# Antibody substitutions against a TrfB repressor domain protein

The target is the TrfB transcriptional repressor protein domain-containing protein from Pseudomonadota.

Target sequence: MTAAEFEAVRPLLNISDDRIKAARLALVDGQTLAAVGYQFGWSRQAVGDAVNVVWKKLEDYHEAQRVTANAGALLPPGWEQVTLIAPSHLIAKFRSEIAQASPPPMQGKPRTRKTKEK

Starting antibody Fv, numbered sequentially along each chain: VH: EVQLVESGGGLVQPGGSLRLSCAASGFYFIISEVNWVRQAPGKGLEWVGEIKTFPQNSTTHYAESVKGRFTISRDDSKNSLYLQMNSLKTEDTAVYYCARDSAYGDGDDDDDDGKMPWGQGTTVTVSS VL: DIVMTQTPLSLSVTPGQPASISCKSSQSVVDEYGFINLNWVLQKPGQSPQRLIYEGSNRASGVPDRFSGSGSGTDFTLKISRVEAEDVGVYYCMQSETLITFGQGTKLEIK

Folding the sequences together gives this model.
Amino acid sequence: MTAAEFEAVRPLLNISDDRIKAARLALVDGQTLAAVGYQFGWSRQAVGDAVNVVWKKLEDYHEAQRVTANAGALLPPGWEQVTLIAPSHLIAKFRSEIAQASPPPMQGKPRTRKTKEK
Amino acid sequence: EVQLVESGGGLVQPGGSLRLSCAASGFYFIISEVNWVRQAPGKGLEWVGEIKTFPQNSTTHYAESVKGRFTISRDDSKNSLYLQMNSLKTEDTAVYYCARDSAYGDGDDDDDDGKMPWGQGTTVTVSS
Amino acid sequence: DIVMTQTPLSLSVTPGQPASISCKSSQSVVDEYGFINLNWVLQKPGQSPQRLIYEGSNRASGVPDRFSGSGSGTDFTLKISRVEAEDVGVYYCMQSETLITFGQGTKLEIK
Repeated sequence: MTAAEFEAVRPLLNISDDRIKAARLALVDGQTLAAVGYQFGWSRQAVGDAVNVVWKKLEDYHEAQRVTANAGALLPPGWEQVTLIAPSHLIAKFRSEIAQASPPPMQGKPRTRKTKEK
Repeated sequence: EVQLVESGGGLVQPGGSLRLSCAASGFYFIISEVNWVRQAPGKGLEWVGEIKTFPQNSTTHYAESVKGRFTISRDDSKNSLYLQMNSLKTEDTAVYYCARDSAYGDGDDDDDDGKMPWGQGTTVTVSS
Repeated sequence: DIVMTQTPLSLSVTPGQPASISCKSSQSVVDEYGFINLNWVLQKPGQSPQRLIYEGSNRASGVPDRFSGSGSGTDFTLKISRVEAEDVGVYYCMQSETLITFGQGTKLEIK
């Protein structure tokens, strides 16, 4: 587990600061569960529980990313979702033209490529 | 619920090869230490090898009797562990188990303290 | 490799009587942090093995309190205070300090 991955899930964790610190020592810093347990005065199982909570959150985060990436795959025929970087006046003009065309219809188009299952 | 299921056993001739699988559910192999253990007919348990998790992620170790012939690998996308057995000998005839050491936490509370989940085993027979 | 030596290799016990199994390791199974990497495993007839004792003396979840483990360093003992019919099987000591090695096993039978 990278330091970046750990910090990405850290805001999503609902556990004590000490459990977060212990999990980081194991997952990022590469200490053994026994070494971390000794430092905190915890059982190896208590350290492993903290590690498992963090790891499960990372897997949940990756699954949420996969689900979000697939949301646009079911757009109706002739519709697409894009993200643009453009001059503000062109964005405003484009938004105005889209608003006149009608709200986006509900999803119904099957995608030809699937995301990897967990 | 933690489950381990071995598969891929069968009858093979000496010098042949076989690949065993261990499929897991209810836990993550990448953060768990898992071992292959075998039992020859009428004999005791014999450790075969392990694949380490963190911090030594994916490091493998083998019993001297199988070193150089057996290879353990992990496929995280399938949450599966494999034992590739080459140059098989008659003394490799055994039931092969995968077992997880849960002395290190698995995220469950007290209900799993100290349990060591084992699969049901898969039988390998090496004979002419 | 750490060699594990069990005695006795066979026990025949009258129901309700105590049983004791000894396990000796060729070197210490206590790690640098003081954790005891000694386990007791039972294999009942026709079943996969199950852990009874971990870290020398801790009962695994669901294991009856008539099972107790004791010892330190290289000398360990499993005791069953009152043997029951369901206790039949083969008992192994198992070290996990340096890789994994099993004792030879002790077959427990009801007399």

All structures and binding outcomes here come from computed models of the complex, not from measurements.

## Trial 1: VH G105Q

Problem: Is binding tighter, looser or the same with VH G105Q?

Solution: About the same, by prediction. Glutamine adds a polar side chain to CDR-H3, but neither version docks reliably, so no contacts can be compared. The starting design remains the baseline, the best design so far.

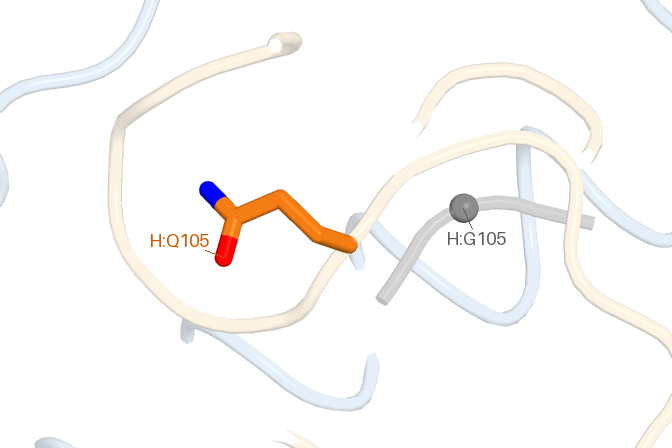
VH G105Q, with the old binder laid onto the new pose, shows the old side chain in gray and the new in orange, with no target residue (blue in close-ups) near enough to draw. Here and below, any dashes link polar atoms that lie close in one sampled model; the text counts only contacts that most of the models share.

## Trial 2: VH Y104F and VL F35L

Problem: Does the variant with VH Y104F and VL F35L bind better or worse than the baseline?

Solution: Worse; predicted binding drops. CDR-H3 loses a hydroxyl and CDR-L1 an aromatic ring. Docking stays uncertain, and neither substitution can be blamed separately. Both are discarded.

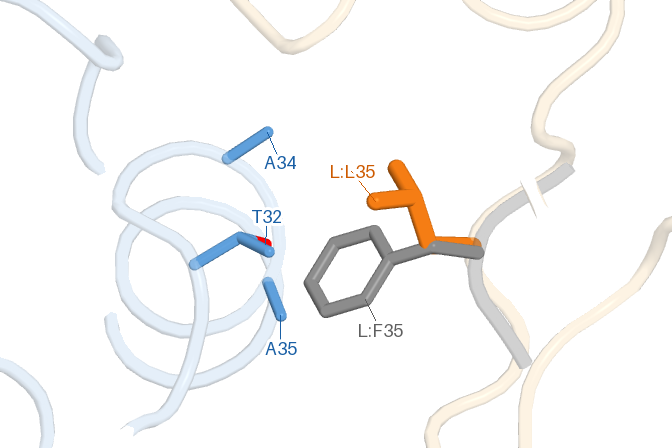
VL F35L near target Thr32, Ala34 and Ala35, with the old binder laid onto the new pose.

## Trial 3: VL E55Y

Problem: How does the VL E55Y variant bind compared with the baseline?

Solution: It is predicted to bind more weakly. An aromatic ring replaces a negative charge in CDR-L2, but without a dependable pose, contacts cannot explain the loss. VL Glu55 stays.

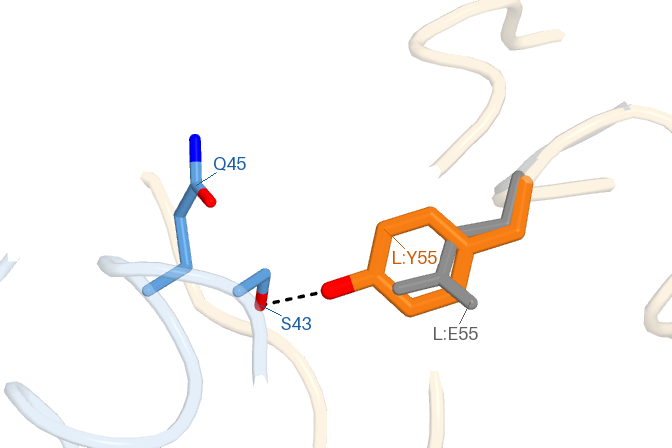
VL E55Y near target Ser43 and Gln45, with the old binder laid onto the new pose.

## Trial 4: VH I30V and P55Y

Problem: Are VH I30V and P55Y together deleterious to binding?

Solution: No; they are predicted to be highly advantageous. The antibody now takes a well-defined pose. VH Val30 in CDR-H1 rests against target Trp55, and VH Tyr55 in CDR-H2 covers target Ala26 and Leu27.

Tyrosine offers this nonpolar patch a broad ring and removes proline's backbone constraint, while the smaller valine may fit better beside the tryptophan. Either or both could be responsible, and both enter the baseline.

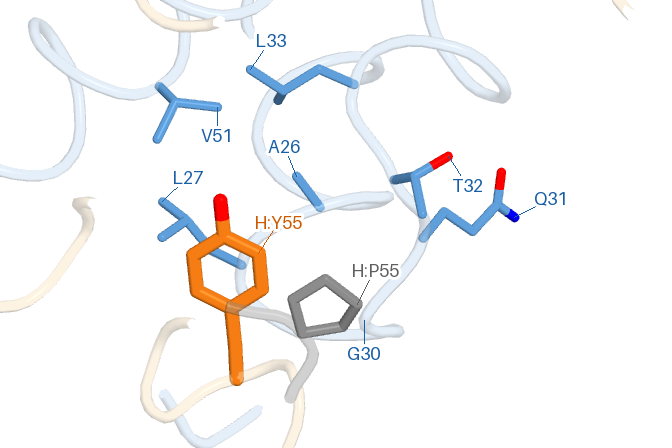
VH P55Y among target Ala26, Leu27, Gly30, Leu33 and Val51.

## Trial 5: VH F29L

Problem: Should the VH F29L variant bind worse than the baseline?

Solution: No, it is expected to bind better. Neither side chain at this CDR-H1 position keeps hold of the target. Elsewhere, VH Phe54 gains contact with target Leu27, and VH Gln56 hydrogen-bonds to the backbone of target Gly30, although the VH Gly105 backbone loses its bond to target Asn52. The smaller leucine may let neighboring loops settle differently. F29L is carried forward.

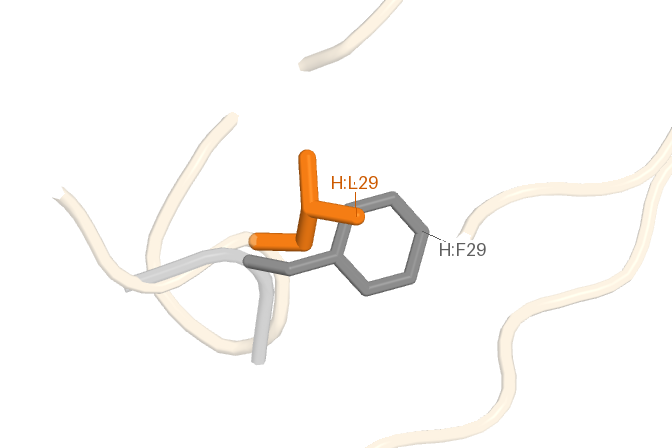
VH F29L, with no target residue near enough to draw.

## Trial 6: VH V30W and VL Y33W

Problem: What is the verdict on VH V30W with VL Y33W: tighter, looser or the same?

Solution: Far looser, in the prediction. In the baseline, VH Val30 meets target Trp55, and VL Tyr33 in CDR-L1 lies along target Ala34, Ala35 and Tyr38. With both tryptophans, no reliable pose remains. Excess bulk is a plausible cause, though it could act at either site. Neither substitution is kept.

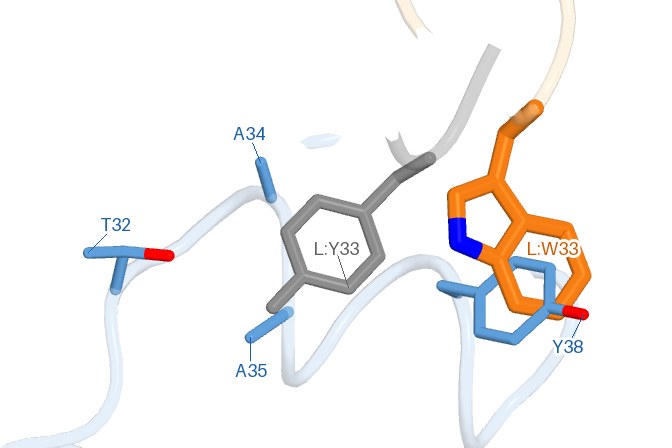
VL Y33W near target Thr32, Ala34, Ala35 and Tyr38, with the variant laid onto the earlier pose.

## Trial 7: VH Y55W

Problem: Does the VH Y55W variant bind better or worse than the baseline?

Solution: Neither; predicted binding is about the same. Tryptophan keeps tyrosine's contacts with target Ala26, Leu27 and Gly30, reaches target Val51 and hydrogen-bonds to the backbone of target Gln31. The site appears to have room for a larger ring, but the added contacts bring no net benefit. Tyrosine stays.

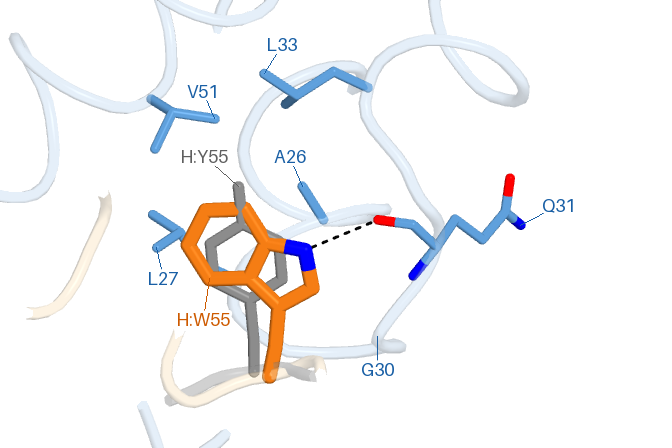
VH Y55W among target Ala26, Leu27, Gly30, Gln31 and Val51.

## Trial 8: VH Y55F

Problem: How does binding with VH Y55F compare with the baseline?

Solution: The variant is modelled to bind much as the baseline does. Phenylalanine still covers target Ala26 and Leu27, and trades target Gly30 for Leu33 and Val51. The hydroxyl seems dispensable, as suits a largely nonpolar patch. The baseline is unchanged.

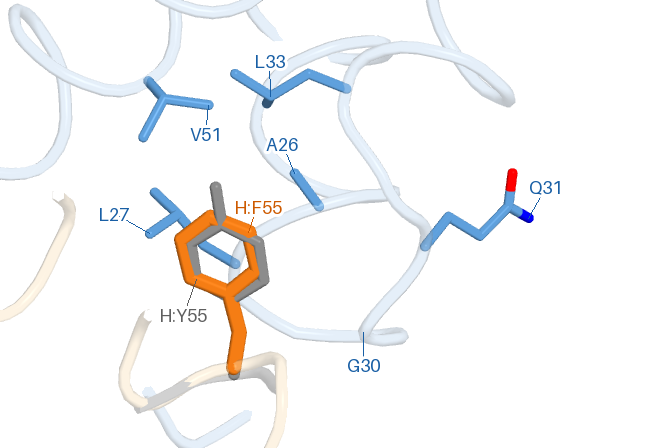
VH Y55F among target Ala26, Leu27, Gly30, Leu33 and Val51.

## Trial 9: VH Y55W and VL I100R

Problem: Is combining VH Y55W with VL I100R deleterious to binding?

Solution: No, the pair is predicted to be neutral. Tryptophan repeats its contacts from trial 7. VL position 100 in CDR-L3 makes no lasting contact as isoleucine or arginine, which may explain why a new charge is tolerated. Neither substitution is adopted.

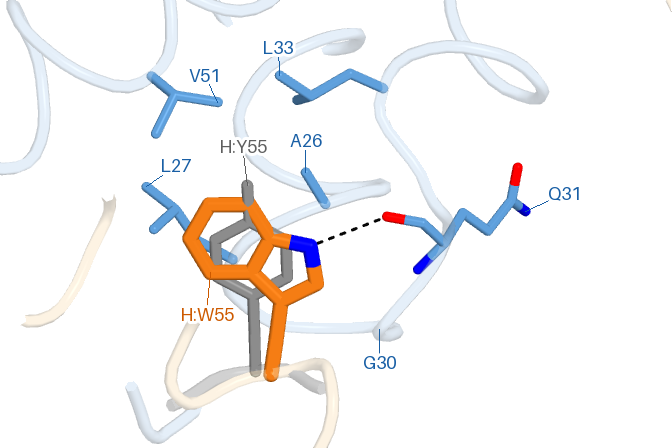
VH Y55W in the paired variant, near target Ala26, Leu27, Gly30, Gln31 and Val51.

## Trial 10: VH Y104N and VL Y33F

Problem: Should the variant with VH Y104N and VL Y33F bind worse than the baseline?

Solution: No, it is expected to bind about the same. VL Phe33 preserves the packing against target Ala34, Ala35 and Tyr38. In CDR-H3, VH Tyr104 lies against target Gln45, Gly48 and Asn52, whereas asparagine only grazes target Leu33. VH Asp106 also approaches the like-charged target Asp49. These changes look unfavorable, so the contacts do not explain the even result. The baseline stands.

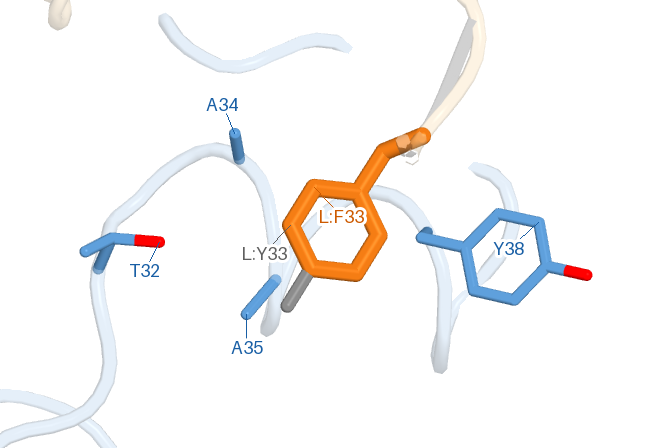
VL Y33F beside target Thr32, Ala34, Ala35 and Tyr38.

## Trial 11: VH G114S

Problem: Does VH G114S make binding tighter, looser or the same?

Solution: Computed binding is about the same. This CDR-H3 glycine only brushes target Gln45, and serine forms no persistent contact, so little seems to be at stake. Glycine stays.

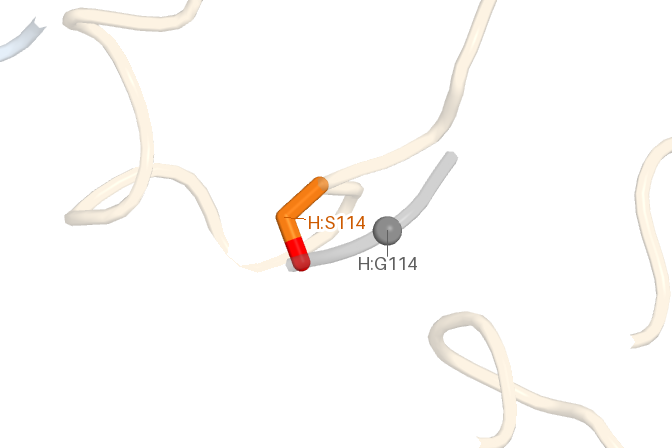
VH G114S, with the old binder laid onto the new pose and no target residue near enough to draw.

## Trial 12: VL Y33I

Problem: Would the VL Y33I variant bind better or worse than the baseline?

Solution: Far worse; predicted binding drops sharply. Isoleucine keeps contact with target Tyr38 but leaves Ala34 and Ala35 for Trp42, and the pose shifts. VH Phe54 loses target Met1 and Leu27, and VH Tyr55 trades target Ala26 for Leu33. VH Ile31 gains a hydrogen bond from its backbone to target Asn52 and packing against target Lys56, apparently without compensating.

A flat ring probably lies over the target's helical alanines in a way that branched isoleucine cannot, helping to position the whole antibody. Tyrosine stays.

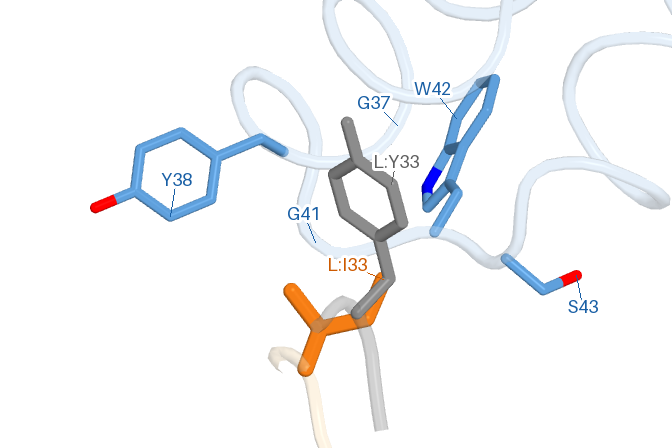
VL Y33I near target Gly37, Tyr38 and Trp42, with the old binder laid onto the new pose.

## Trial 13: VH Y28W

Problem: How does the VH Y28W variant bind relative to the baseline?

Solution: It is predicted to bind about equally. In CDR-H1, either ring lies along target Trp55, Lys56 and Glu59, and tryptophan also reaches target Asn52. Tyrosine may already cover the useful part of this helix, and it is retained.

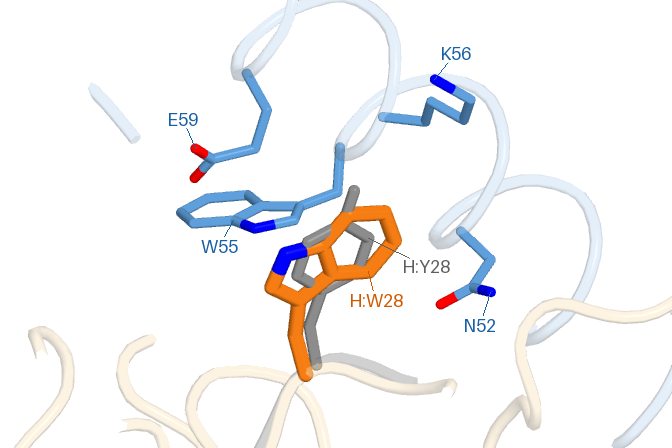
VH Y28W beside target Asn52, Trp55, Lys56 and Glu59.

## Trial 14: VH Y55I

Problem: Is VH Y55I deleterious to binding?

Solution: Yes, it is predicted to be strongly deleterious. Isoleucine still touches target Ala26 and Gly30 but loses Leu27, and VH Gln56 no longer bonds to the backbone of target Gly30. Tyrosine, phenylalanine and tryptophan all reach target Leu27 and fare alike, suggesting that this site needs a ring's reach and shape as well as hydrophobicity. Y55I is discarded.

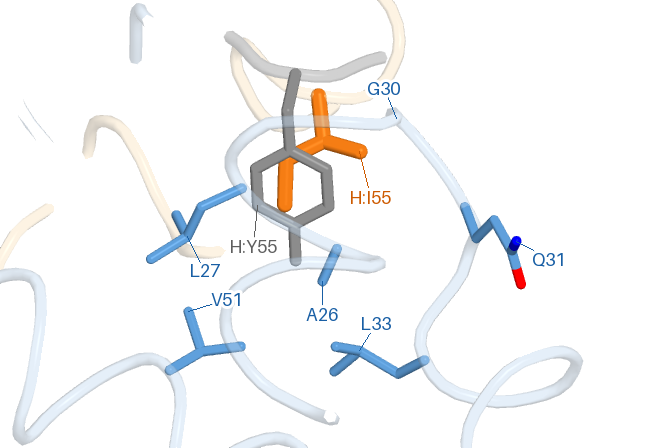
VH Y55I among target Ala26, Leu27, Gly30, Leu33 and Val51.

## Trial 15: VH R100V

Problem: Should the VH R100V variant bind worse than the baseline?

Solution: No, it is expected to bind better. Neither residue engages the target steadily from this position at the base of CDR-H3. Farther along the loop, however, hydrogen bonds form from VH Ser102 to target Gln45, from the VH Gly105 backbone to target Asn52, and between the VH Asp106 backbone and target Arg19. Replacing long, charged arginine with compact valine may let the loop adopt a more complementary shape. R100V joins the baseline.

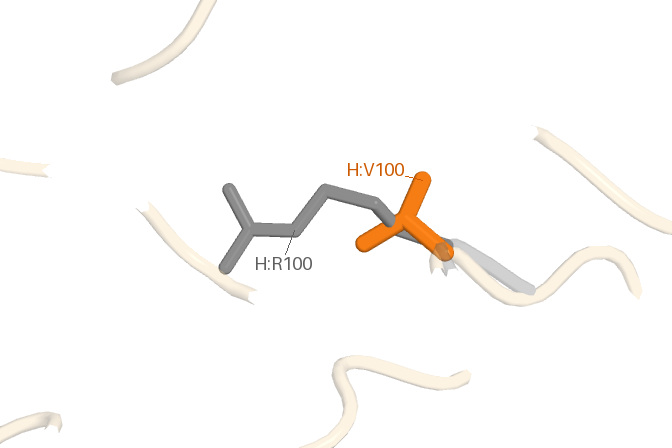
VH R100V, with no target residue near enough to draw.

## Trial 16: VL Y33F

Problem: Is binding tighter, looser or the same with VL Y33F alone?

Solution: About the same, by prediction. Like tyrosine, phenylalanine covers target Ala34, Ala35 and Tyr38. Set beside the isoleucine variant, this suggests that the ring matters and the hydroxyl adds little. The baseline is unchanged.

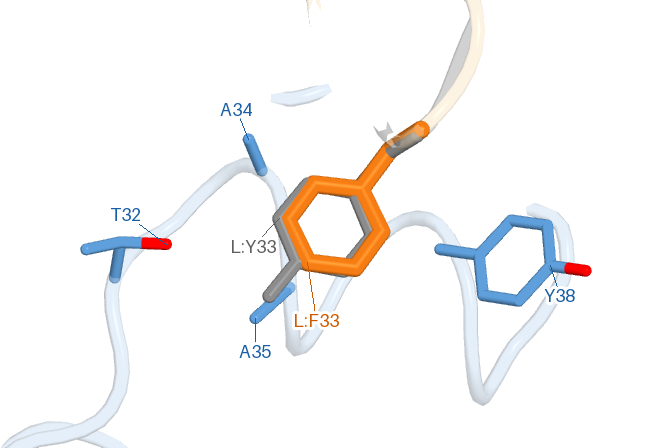
VL Y33F beside target Thr32, Ala34, Ala35 and Tyr38.

## The design with VH F29L, I30V, P55Y and R100V

The best design overall carries these four substitutions and is predicted to bind far better than the start, in a confidently modelled pose.

Final sequence: VH: EVQLVESGGGLVQPGGSLRLSCAASGFYLVISEVNWVRQAPGKGLEWVGEIKTFYQNSTTHYAESVKGRFTISRDDSKNSLYLQMNSLKTEDTAVYYCAVDSAYGDGDDDDDDGKMPWGQGTTVTVSS VL: DIVMTQTPLSLSVTPGQPASISCKSSQSVVDEYGFINLNWVLQKPGQSPQRLIYEGSNRASGVPDRFSGSGSGTDFTLKISRVEAEDVGVYYCMQSETLITFGQGTKLEIK

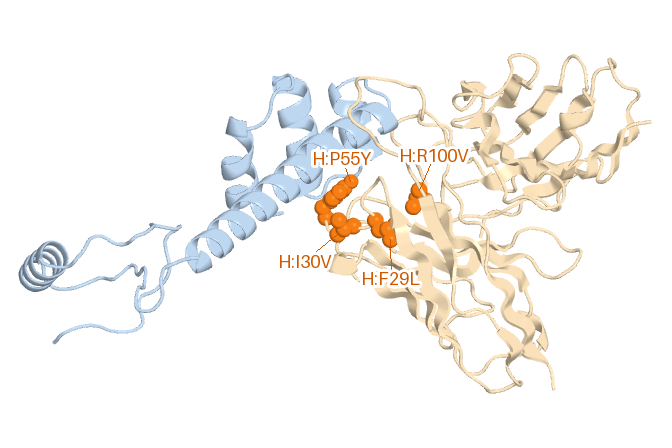
The final complex, with the target pale blue, the antibody pale orange and the side chains that differ from the start as orange spheres.

## What this target wants from a binder

The predictions favor aromatic rings at two positions. VH 55 covers target Ala26 and Leu27 and accepts tyrosine, phenylalanine or tryptophan. VL 33 covers target Ala34, Ala35 and Tyr38 and accepts tyrosine or phenylalanine. The favored model also surrounds target Trp55 with aromatic and aliphatic side chains: VH Tyr28, Val30, Ile31 and Phe54.

Polar contacts complete the modelled interface. VH Gln56 bonds to the backbone of target Gly30, and CDR-H3 bonds to target Arg19, Gln45, Asp49 and Asn52, largely through its own backbone. Target Arg44 meets VL Phe35, hydrogen-bonds with VL Asn37 and forms a salt bridge with VL Glu55, which may explain the earlier preference for glutamate over tyrosine. Away from direct contact, the predictions favor leucine at VH 29 and valine at VH 100, probably because they help shape the loops.

Extra contacts alone do not ensure better predicted binding, as tryptophan at VH 28 or VH 55 shows. The predictions argue against isoleucine at VH 55 or VL 33 and against tyrosine at VL 55. They also disfavor two pairs whose individual effects are unresolved: VH V30W with VL Y33W, and VH Y104F with VL F35L.